The target is a histidine kinase from bacteria, a member of a family of signalling enzymes that pass on phosphate groups; the sequence here may be just one domain of it. The binder is a small helical protein of 66 residues.

Target sequence: MNKLKEFQSAKDVMSKKVILIDGMASAKEAVEIMRKEKVGALIVKKRHQQDACGIVNVHDFIKGVTLQDKTSEEVNVFEIMTKPVISVPANMDAKYVASLLTNVGIRMAPVEENGEYIGMISLSDLIIENLLF
Starting binder sequence: SIIEISESIIEKLRKDGLERFINVFYLAVKEKPAILLKVILKYFKQMGVDEELLKQIEELIEEVEQ

The predicted pose of the binder on its target:
């Protein structure tokens, strides 16, 4: 039997920085924020209380701006984001988070506790920081 | 049964264009991690998927929590 890792929750392995952006921000503004804050994704704010949040990452900019032969100034975040965002609870076993992200084909999700996003968890974090290595 | 509920869910995922979630349901049946199903249930509610699918997922959660 391979060495068993101790239980690690989404909260144990997440990055604590969660950066929100308005959906009306430009792709250029979004990339500048990601660069300044050193994050791989931004959470897109709800438009109203009953709305869902979205998420935007590097792949979205490539697909929605670069490959569409558009400028980053003329594209808004809401046009290229994924909405709703899939979130994971803080107490979820990190192995199941990894399985979810992999099988659904997404790289990152916010971690939710008590109705708030308290961090971000990614496949990169699970590999590089803690889970498999 | 868990198997019958799961087969019904999987068939509906294919019909409704949600095939990317099928392997998660196979995992849920095999290892029975109710929390994984609850994440998907919340997401599907936000997407506004068919109510019968939501009900089937709720039933599966109850079965795996037994």
């Amino acid at each position: 039997m391979n060495k068993l890792k101790e239980f690690q929750s989404a909260k144990d392995v997440m990055s604590k920085k969660v950066i929100l952006i308005d959906g009306m921000a430009s792709a250029k503004e979004a990339v500048e924020i990601m660069r300044k804050e050193k994050v791989g994704a931004l959470i897109v704010k709800k438009r109203h209380q009953q709305d869902a949040c979205g998420i935007v990452n590097v792949h979205d900019f490539i697909k929605g701006v670069t490959l569409q032969d558009k400028t980053s100034e003329e594209v808004n975040v809401f046009e290229i984001m994924t909405k709703p965002v899939i979130s994971v609870p803080a107490n979820m076993d990190a192995k199941y988070v990894a399985s979810l992200l992999t099988n659904v084909g997404i790289r990152m999700a916010p971690v939710e506790e008590n109705g708030e996003y308290i961090g971000m968890i990614s496949l990169s974090d699970l590999i590089i920081e803690n889970l498999l290595f | 049964s868990i198997i019958e509920i799961s087969e019904s869910i999987i068939e509906k995922l294919r019909k409704d264009g949600l095939e990317r979630f099928i392997n998660v349901f196979y995992l849920a049946v095999k290892e029975k991690p109710a929390i994984l199903l609850k994440v998907i249930l919340k997401y599907f509610k936000q997407m506004g998927v068919d109510e019968e699918l939501l009900k089937q997922i709720e039933e599966l959660i109850e079965e795996v929590e037994q």

The site on the target has two main parts. One is a helix face with Tyr96, Ser99, Leu100, Asn103 and Val104. The other is a loop running from Pro84 to Met92, largely greasy, with Ser87 and Asn91 as polar spots. Glu112, on a strand, adds a negative charge nearby. The binder meets this surface with its second and third helices and the loop between them. Everything said here about structure or binding is computed by a model; none of it has been measured at the bench.

Each round makes its substitutions on the best design so far, and a round that does better supplies the new one.

**Round 1: positions 33, 39 and 42**

In the starting design, the binder's Pro33 rests on the target's Tyr96, Val39 sits against Pro89 and Met92, and Lys42 forms a salt bridge with Glu112. Would proline 33 to arginine, valine 39 to arginine and lysine 42 to arginine hurt how this binder sticks to the target?

Yes, it's predicted to hurt, and badly. The model finds no placement it trusts, so the new contacts can't be read. One likely reason is that arginine 39 brings charge to a greasy spot. The starting design remains the best so far.

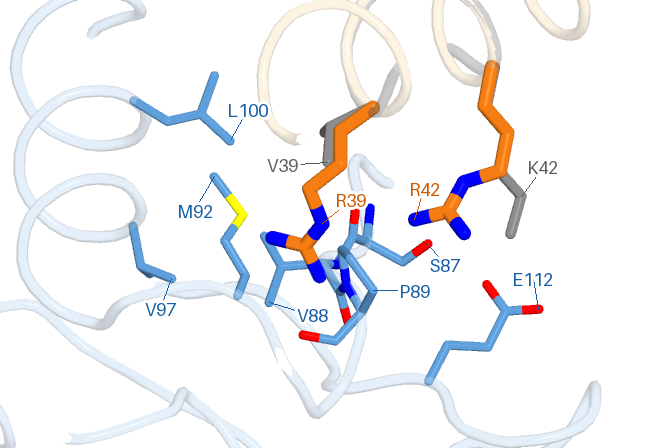
Valine 39 to arginine and lysine 42 to arginine, laid onto the earlier design's pose, near target residues Pro89, Met92 and Glu112; old side chains are gray, new ones orange and the target's residues blue. In every panel, a dashed line is a polar contact in that particular model; only those that persist from model to model count as bonds in the text.

**Round 2: positions 20, 35 and 42**

Arg20 only grazes the target's Asn103, Val104 and Ile106. Ile35 nestles against Pro89, Asn91 and Met92, and Lys42 holds its salt bridge with Glu112. Is the set arginine 20 to lysine, isoleucine 35 to leucine and lysine 42 to asparagine an upgrade?

No, a predicted downgrade. Leucine 35 keeps all three of its neighbors, and lysine 20 now rests on Val104. The binder's Glu31 gains a salt bridge with the target's Lys95, while Phe21 loses Ile86. Asparagine 42 has no lasting contact, and its lack of charge probably costs the pairing with Glu112. The best design so far is unchanged.

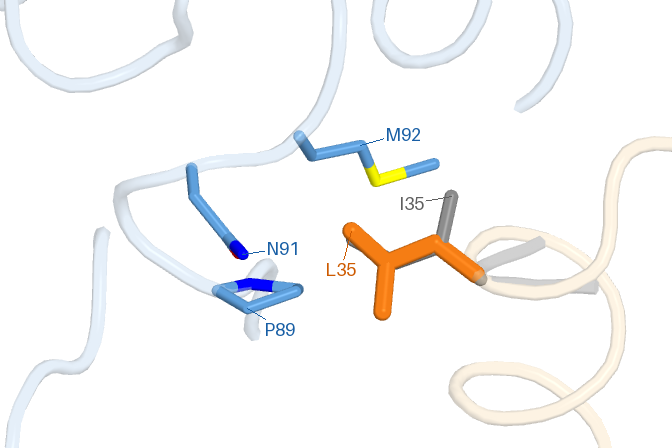
Isoleucine 35 to leucine beside target residues Pro89, Asn91 and Met92.

**Round 3: positions 31 and 39**

Glu31 hydrogen-bonds to the target's Tyr96, and Val39 sits against Pro89 and Met92. Would you be able to tell me whether glutamate 31 to alanine plus valine 39 to alanine damages the interface between this binder and the target?

Yes, binding likely suffers, by a large margin. No trustworthy pose emerges. Alanine is smaller than valine and can't replace glutamate's hydrogen bond, so both sites probably lose something; the round can't say which matters more. The best design so far stays.

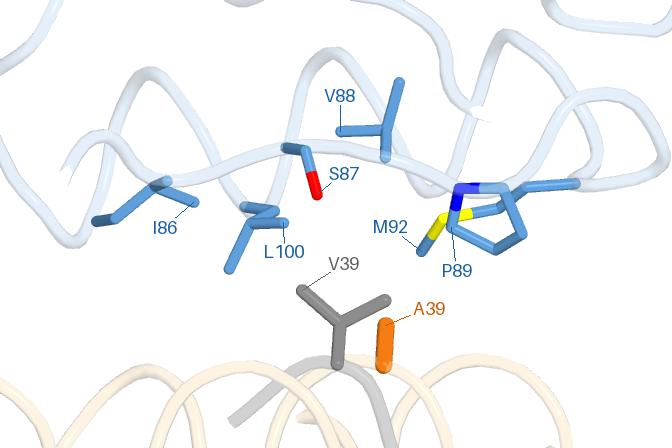
Valine 39 to alanine beside target residues Val88, Pro89, Met92 and Leu100.

**Round 4: positions 20, 35 and 39**

The residues replaced are Arg20, with its light touch on Asn103, Val104 and Ile106; Ile35, against Pro89, Asn91 and Met92; and Val39, against Pro89 and Met92. In a hypothetical where the best design so far acquires arginine 20 to methionine, isoleucine 35 to serine and valine 39 to tyrosine, which direction would binding move?

Downward, most likely, and far. The model again offers no dependable pose. Serine is small and polar, a poor match for the greasy surface isoleucine 35 covers, though the other two changes may share the blame. Nothing is carried forward.

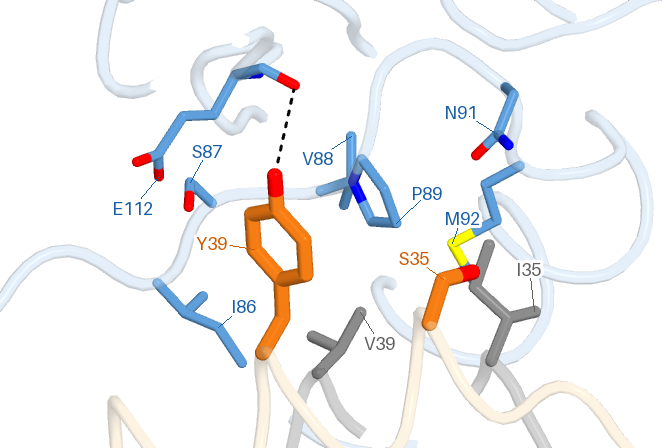
Valine 39 to tyrosine and isoleucine 35 to serine beside target residues Pro89, Asn91 and Met92.

**Round 5: positions 24 and 33**

Val24 lightly touches the target's Leu100, Asn103 and Val104, while Pro33 lies on Tyr96. Suppose valine 24 to isoleucine and proline 33 to glutamine were present. Would this binder become a poorer binder of the target?

No, a better one, by the model's prediction. Isoleucine 24 now presses firmly on Leu100 and Asn103, and glutamine 33 keeps Tyr96. Nearby, Leu36 trades Leu100 for Tyr96, Val39 picks up Leu100, and the binder's Tyr43 lets go of Val85. Isoleucine's extra bulk plausibly helps, but the two substitutions aren't separated. Both are carried forward in the new best design so far.

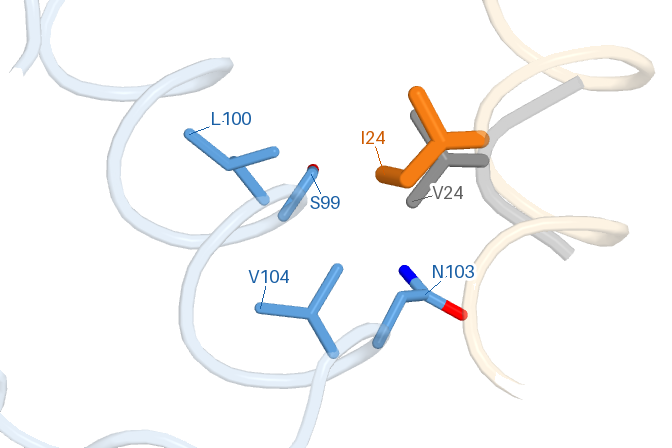
Valine 24 to isoleucine beside target residues Leu100, Asn103 and Val104.

**Round 6: positions 21, 24 and 35**

Phe21 packs against the target's Val104, Ile24 against Leu100 and Asn103, and Ile35 against Pro89 and Met92. Would phenylalanine 21 to serine, isoleucine 24 to threonine and isoleucine 35 to tryptophan hurt how this binder sticks to the target?

Yes, the model expects serious harm, with no pose worth trusting. Serine and threonine are more polar than the residues they replace, which probably weakens the greasy contact on helix 2. The best design so far is kept.

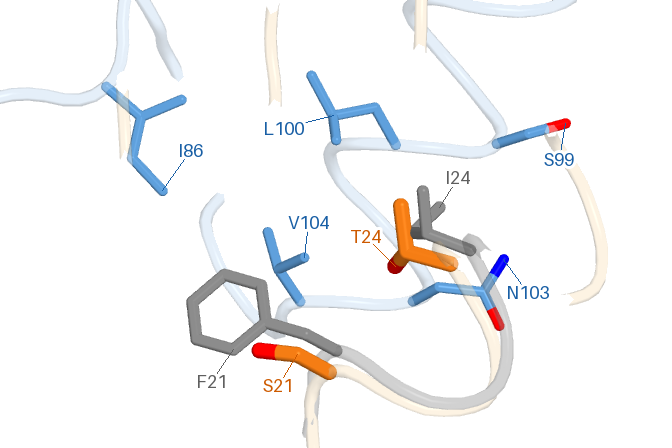
Isoleucine 24 to threonine and phenylalanine 21 to serine, laid onto the earlier design's pose, near target residues Leu100, Asn103 and Val104.

**Round 7: positions 24 and 42**

Ile24 covers the target's Leu100 and Asn103, and Lys42 is paired with Glu112. Is isoleucine 24 to glutamate with lysine 42 to alanine an upgrade?

No, a downgrade, the model predicts. Glutamate 24 actually makes more contacts, with hydrogen bonds to Ser99 and Asn103 while still lying over Leu100. Arg20 gains Val104, Leu27 gains Tyr96, and Glu31 gains a salt bridge with Lys95; Val39 loses Leu100. Alanine 42 touches nothing steadily, so the missing charge pair with Glu112 may outweigh the gains. The best design so far stands.

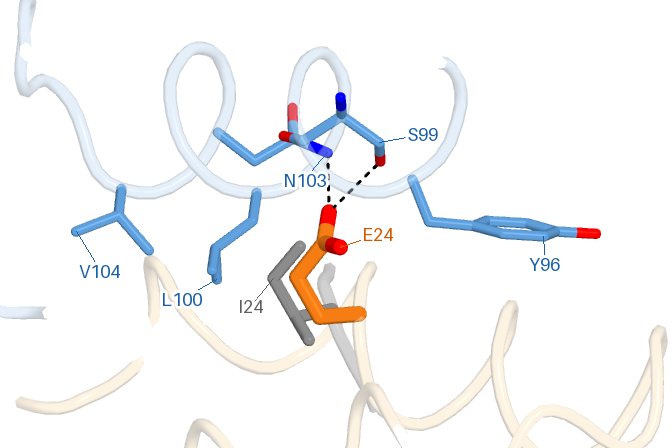
Isoleucine 24 to glutamate beside target residues Ser99, Leu100 and Asn103.

**Round 8: positions 21, 36 and 42**

Phe21 meets the target's Val104, Leu36 sits on Met92 and Tyr96, and Lys42 bridges to Glu112. Would you be able to tell me whether phenylalanine 21 to tyrosine, leucine 36 to lysine and lysine 42 to leucine damages the interface between this binder and the target?

Yes, binding likely suffers heavily, and the pose is too uncertain to read. Charge probably lands in the wrong place: lysine 36 brings it to a largely greasy patch, while leucine 42 removes it opposite Glu112. The best design so far is untouched.

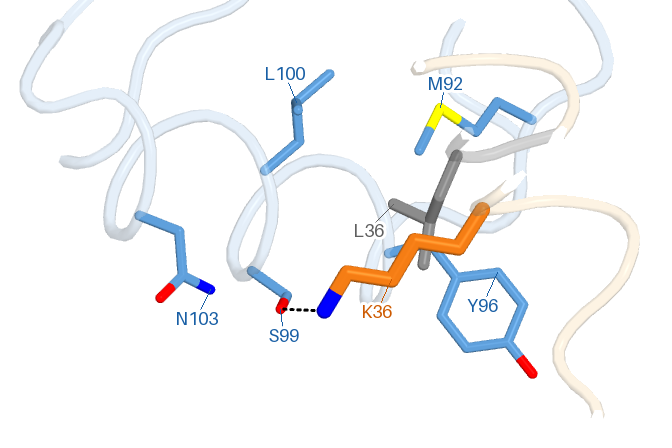
Leucine 36 to lysine beside target residues Met92, Tyr96 and Leu100.

**Round 9: positions 35, 43 and 47**

Ile35 packs on the target's Pro89 and Met92, the binder's Tyr43 on Pro84 and Ile86, and Met47 on Pro84. In a hypothetical where the best design so far acquires isoleucine 35 to glutamate, tyrosine 43 to phenylalanine and methionine 47 to phenylalanine, which direction would binding move?

Downward, most likely. Both phenylalanines keep their predecessors' contacts, and Ile40 gains Leu100. Glutamate 35, however, only skims Pro89 and Met92, and Val39 loses Met92. A charged side chain probably suits that greasy spot poorly. The best design so far doesn't change.

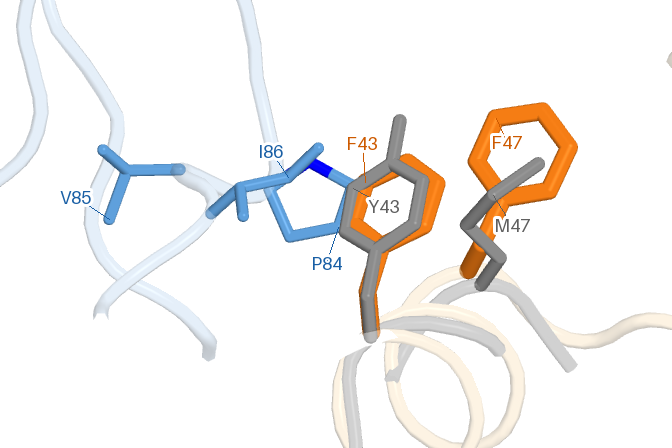
Tyrosine 43 to phenylalanine and methionine 47 to phenylalanine beside target residues Pro84, Val85 and Ile86.

**Round 10: positions 21, 23 and 36**

Phe21 packs on the target's Val104, Asn23 on Asn103, and Leu36 on Met92 and Tyr96. Suppose phenylalanine 21 to isoleucine, asparagine 23 to histidine and leucine 36 to tyrosine were present. Would this binder become a poorer binder of the target?

Yes, a poorer one, by prediction. Tyrosine 36 does well locally, adding Leu100 and a hydrogen bond to the backbone of Tyr96. Isoleucine 21 swaps Val104 for Ile86, and histidine 23 has only a loose hold on Asn103 and Val104. Arg20 gains Val104; Ile24 gains Ile86 and Val104 but loses Asn103. Glu31 loses Tyr96 altogether, and that missing hydrogen bond may explain part of the drop. The best design so far holds its place.

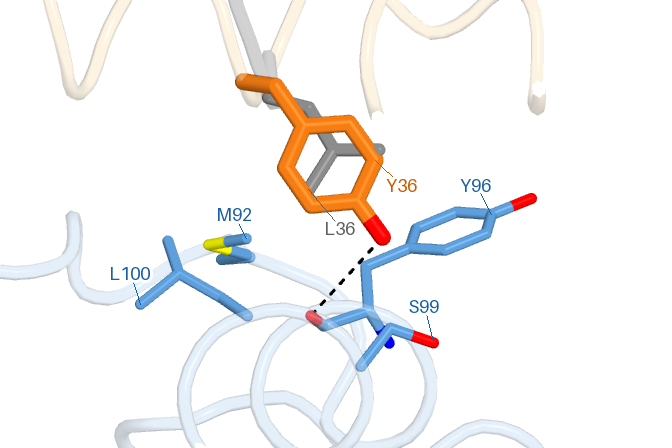
Leucine 36 to tyrosine beside target residues Met92, Tyr96 and Leu100.

**Round 11: positions 27 and 31**

Leu27 brushes the target's Tyr96 and Ser99, while Glu31 both hydrogen-bonds to Tyr96 and lies against it. Would leucine 27 to phenylalanine and glutamate 31 to tyrosine hurt how this binder sticks to the target?

Yes, it's predicted to hurt a great deal. Phenylalanine 27 gets a firmer grip on Tyr96 and Ser99, Ile24 gains Val104, glutamine 33 gains a hydrogen bond to Tyr96, and Leu36 gains Leu100. Tyrosine 31 finds no steady partner. Losing glutamate's hydrogen bond is a plausible cost, but the contacts alone don't account for so large a fall. The best design so far remains.

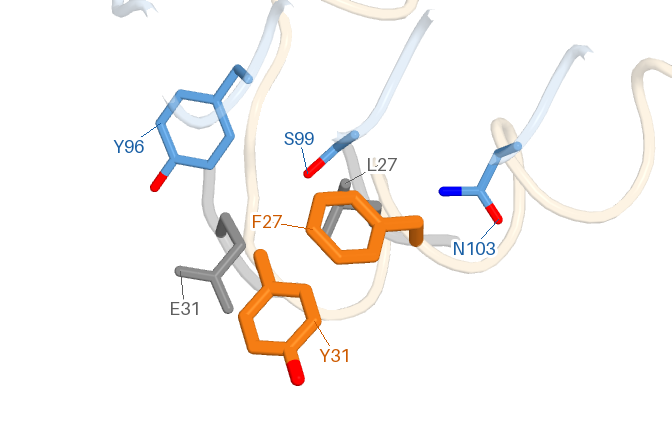
Leucine 27 to phenylalanine and glutamate 31 to tyrosine beside target residues Tyr96, Ser99 and Asn103.

**Round 12: positions 39 and 42**

Val39 lies against the target's Pro89, Met92 and Leu100, and Lys42 holds Glu112 by a salt bridge. Is valine 39 to methionine together with lysine 42 to tyrosine an upgrade?

No, a steep downgrade, according to the model. Methionine 39 retains all three contacts, Ile24 adds Ser99, and Leu27 adds Tyr96. Tyrosine 42 merely skirts Ser87 and Glu112. Being uncharged, it can't restore the salt bridge, which is the likeliest visible cause. The best design so far carries on.

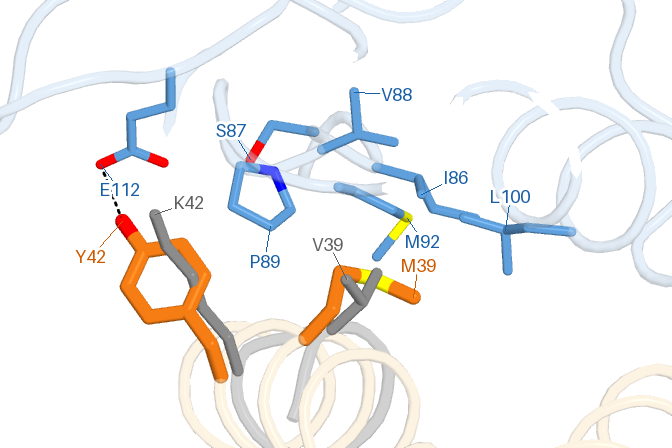
Valine 39 to methionine and lysine 42 to tyrosine beside target residues Pro89, Met92, Leu100 and Glu112.

**Round 13: positions 20, 21 and 31**

Arg20 lightly touches the target's Asn103 and Val104, Phe21 packs on Val104, and Glu31 contacts Tyr96 with a hydrogen bond. Would you be able to tell me whether arginine 20 to glutamine, phenylalanine 21 to valine and glutamate 31 to valine damages the interface between this binder and the target?

Yes, binding likely suffers severely, and no reliable pose comes back. Valine is smaller than phenylalanine and can't make glutamate's hydrogen bond, so helix 2 probably loses hold at two points. The best design so far is retained.

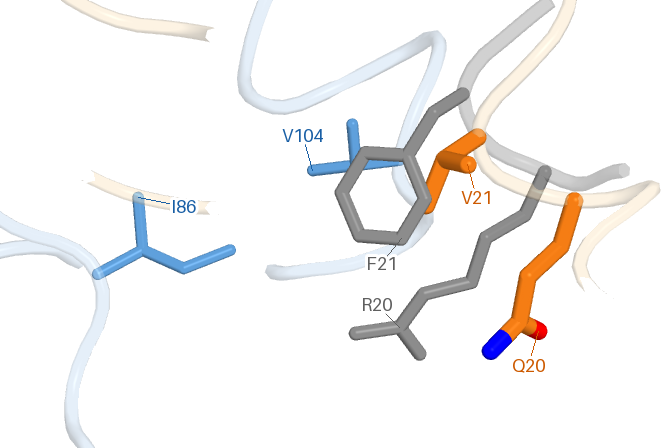
Arginine 20 to glutamine and phenylalanine 21 to valine, laid onto the earlier design's pose, near target residues Ile86 and Val104.

**Round 14: positions 33 and 36**

Gln33 rests on the target's Tyr96, and Leu36 on Met92 and Tyr96. In a hypothetical where the best design so far acquires glutamine 33 to aspartate and leucine 36 to isoleucine, which direction would binding move?

Downward, most likely, and by a lot. Aspartate 33 stays on Tyr96, while Arg20 gains Val104, Ile24 gains Ser99 and Leu27 gains Tyr96. Isoleucine 36 loses Met92, and Val39 loses both Met92 and Leu100. Isoleucine's different shape may fit less well here, though that hardly explains the size of the drop. The best design so far is kept.

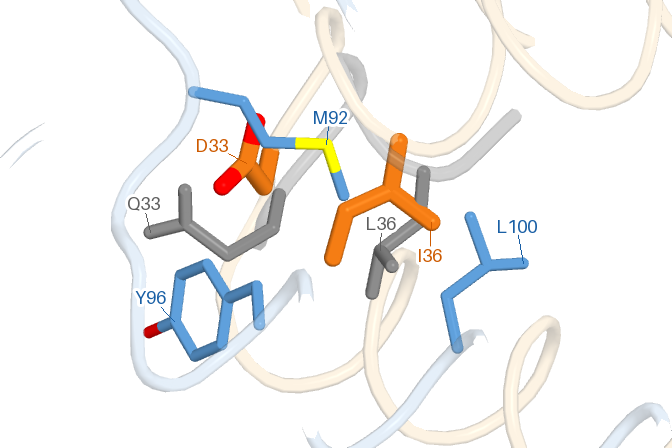
Leucine 36 to isoleucine and glutamine 33 to aspartate beside target residues Met92, Tyr96 and Leu100.

**Round 15: positions 31 and 33**

Both residues meet the target's Tyr96: Glu31 by a hydrogen bond and close packing, Gln33 by packing alone. Suppose glutamate 31 to asparagine and glutamine 33 to proline were present. Would this binder become a poorer binder of the target?

Yes, a poorer one, the model suggests. Proline 33 still covers Tyr96, Ile24 gains Val104, Leu36 gains Leu100, and the binder's Tyr43 gains Val85. Asparagine 31 makes no lasting contact; its side chain is shorter than glutamate's, which may be why. The best design so far stays in place.

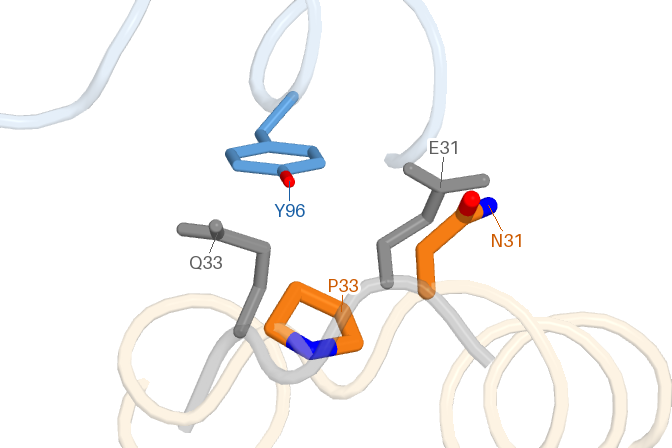
Glutamine 33 to proline and glutamate 31 to asparagine beside target residue Tyr96.

**Round 16: positions 9, 26 and 35**

Ile9 and the binder's Tyr26 have no steady contact with the target, while Ile35 packs on Pro89 and Met92. Would isoleucine 9 to valine, tyrosine 26 to lysine and isoleucine 35 to methionine hurt how this binder sticks to the target?

No, it should help, actually, by the model's estimate. Methionine 35 keeps Pro89 and Met92 and adds Asn91. Ile24 gains Ser99 and Leu27 gains Tyr96, although Val39 loses Met92 and Leu100. Valine 9 and lysine 26 still touch nothing steadily. Methionine's longer side chain may explain the extra reach, but the round doesn't isolate it. All three substitutions go into the new best design so far.

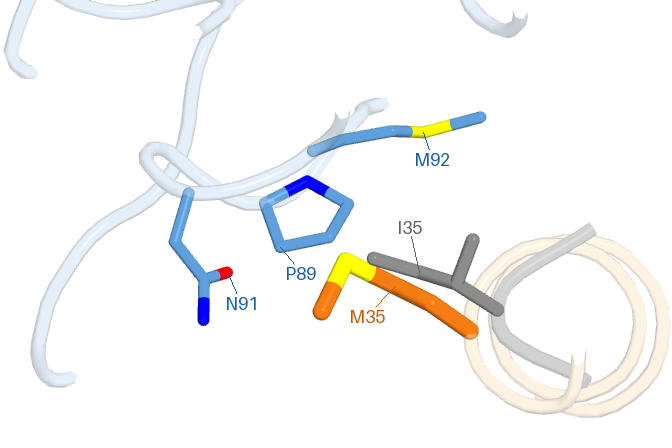
Isoleucine 35 to methionine beside target residues Pro89, Asn91 and Met92.

**What this target wants from a binder**

The overall best is the design from round 16, predicted to bind far better than the starting one. It differs at positions 9, 24, 26, 33 and 35.

Final binder sequence: SIIEISESVIEKLRKDGLERFINIFKLAVKEKQAMLLKVILKYFKQMGVDEELLKQIEELIEEVEQ

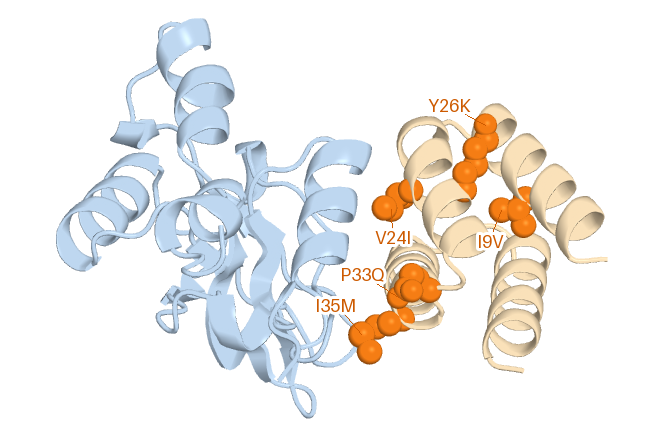
The whole final complex, with the target in pale blue, the binder in pale orange, and the side chains that differ from the start shown as orange spheres.

The predictions favor a greasy core with a few well-placed polar contacts. On helix 2, phenylalanine 21 covers Ile86 and Val104, and isoleucine 24 lies over Ser99, Leu100 and Asn103. On helix 3, leucine 36 and valine 39 work best as they are: every replacement tried at either fares worse, always alongside other changes. Position 35 wants a greasy side chain of moderate size, and methionine appears in the best design.

Two charged residues seem worth keeping. Lysine 42 faces Glu112, and all five replacements sit in losing rounds, even arginine, which keeps the charge. Glutamate 31 hydrogen-bonds to Tyr96, and none of its four replacements shows a steady contact. Position 33 is harder to call: proline, glutamine and aspartate all reach Tyr96, but only glutamine arrives in a winning round.

What to avoid, on these predictions, is charge at positions 35, 36 and 39, small or polar side chains at 21, and the loss of lysine 42 or glutamate 31. Because substitutions always came in groups, these are leanings rather than proofs. Extra contacts aren't enough either, since several losing rounds gained some.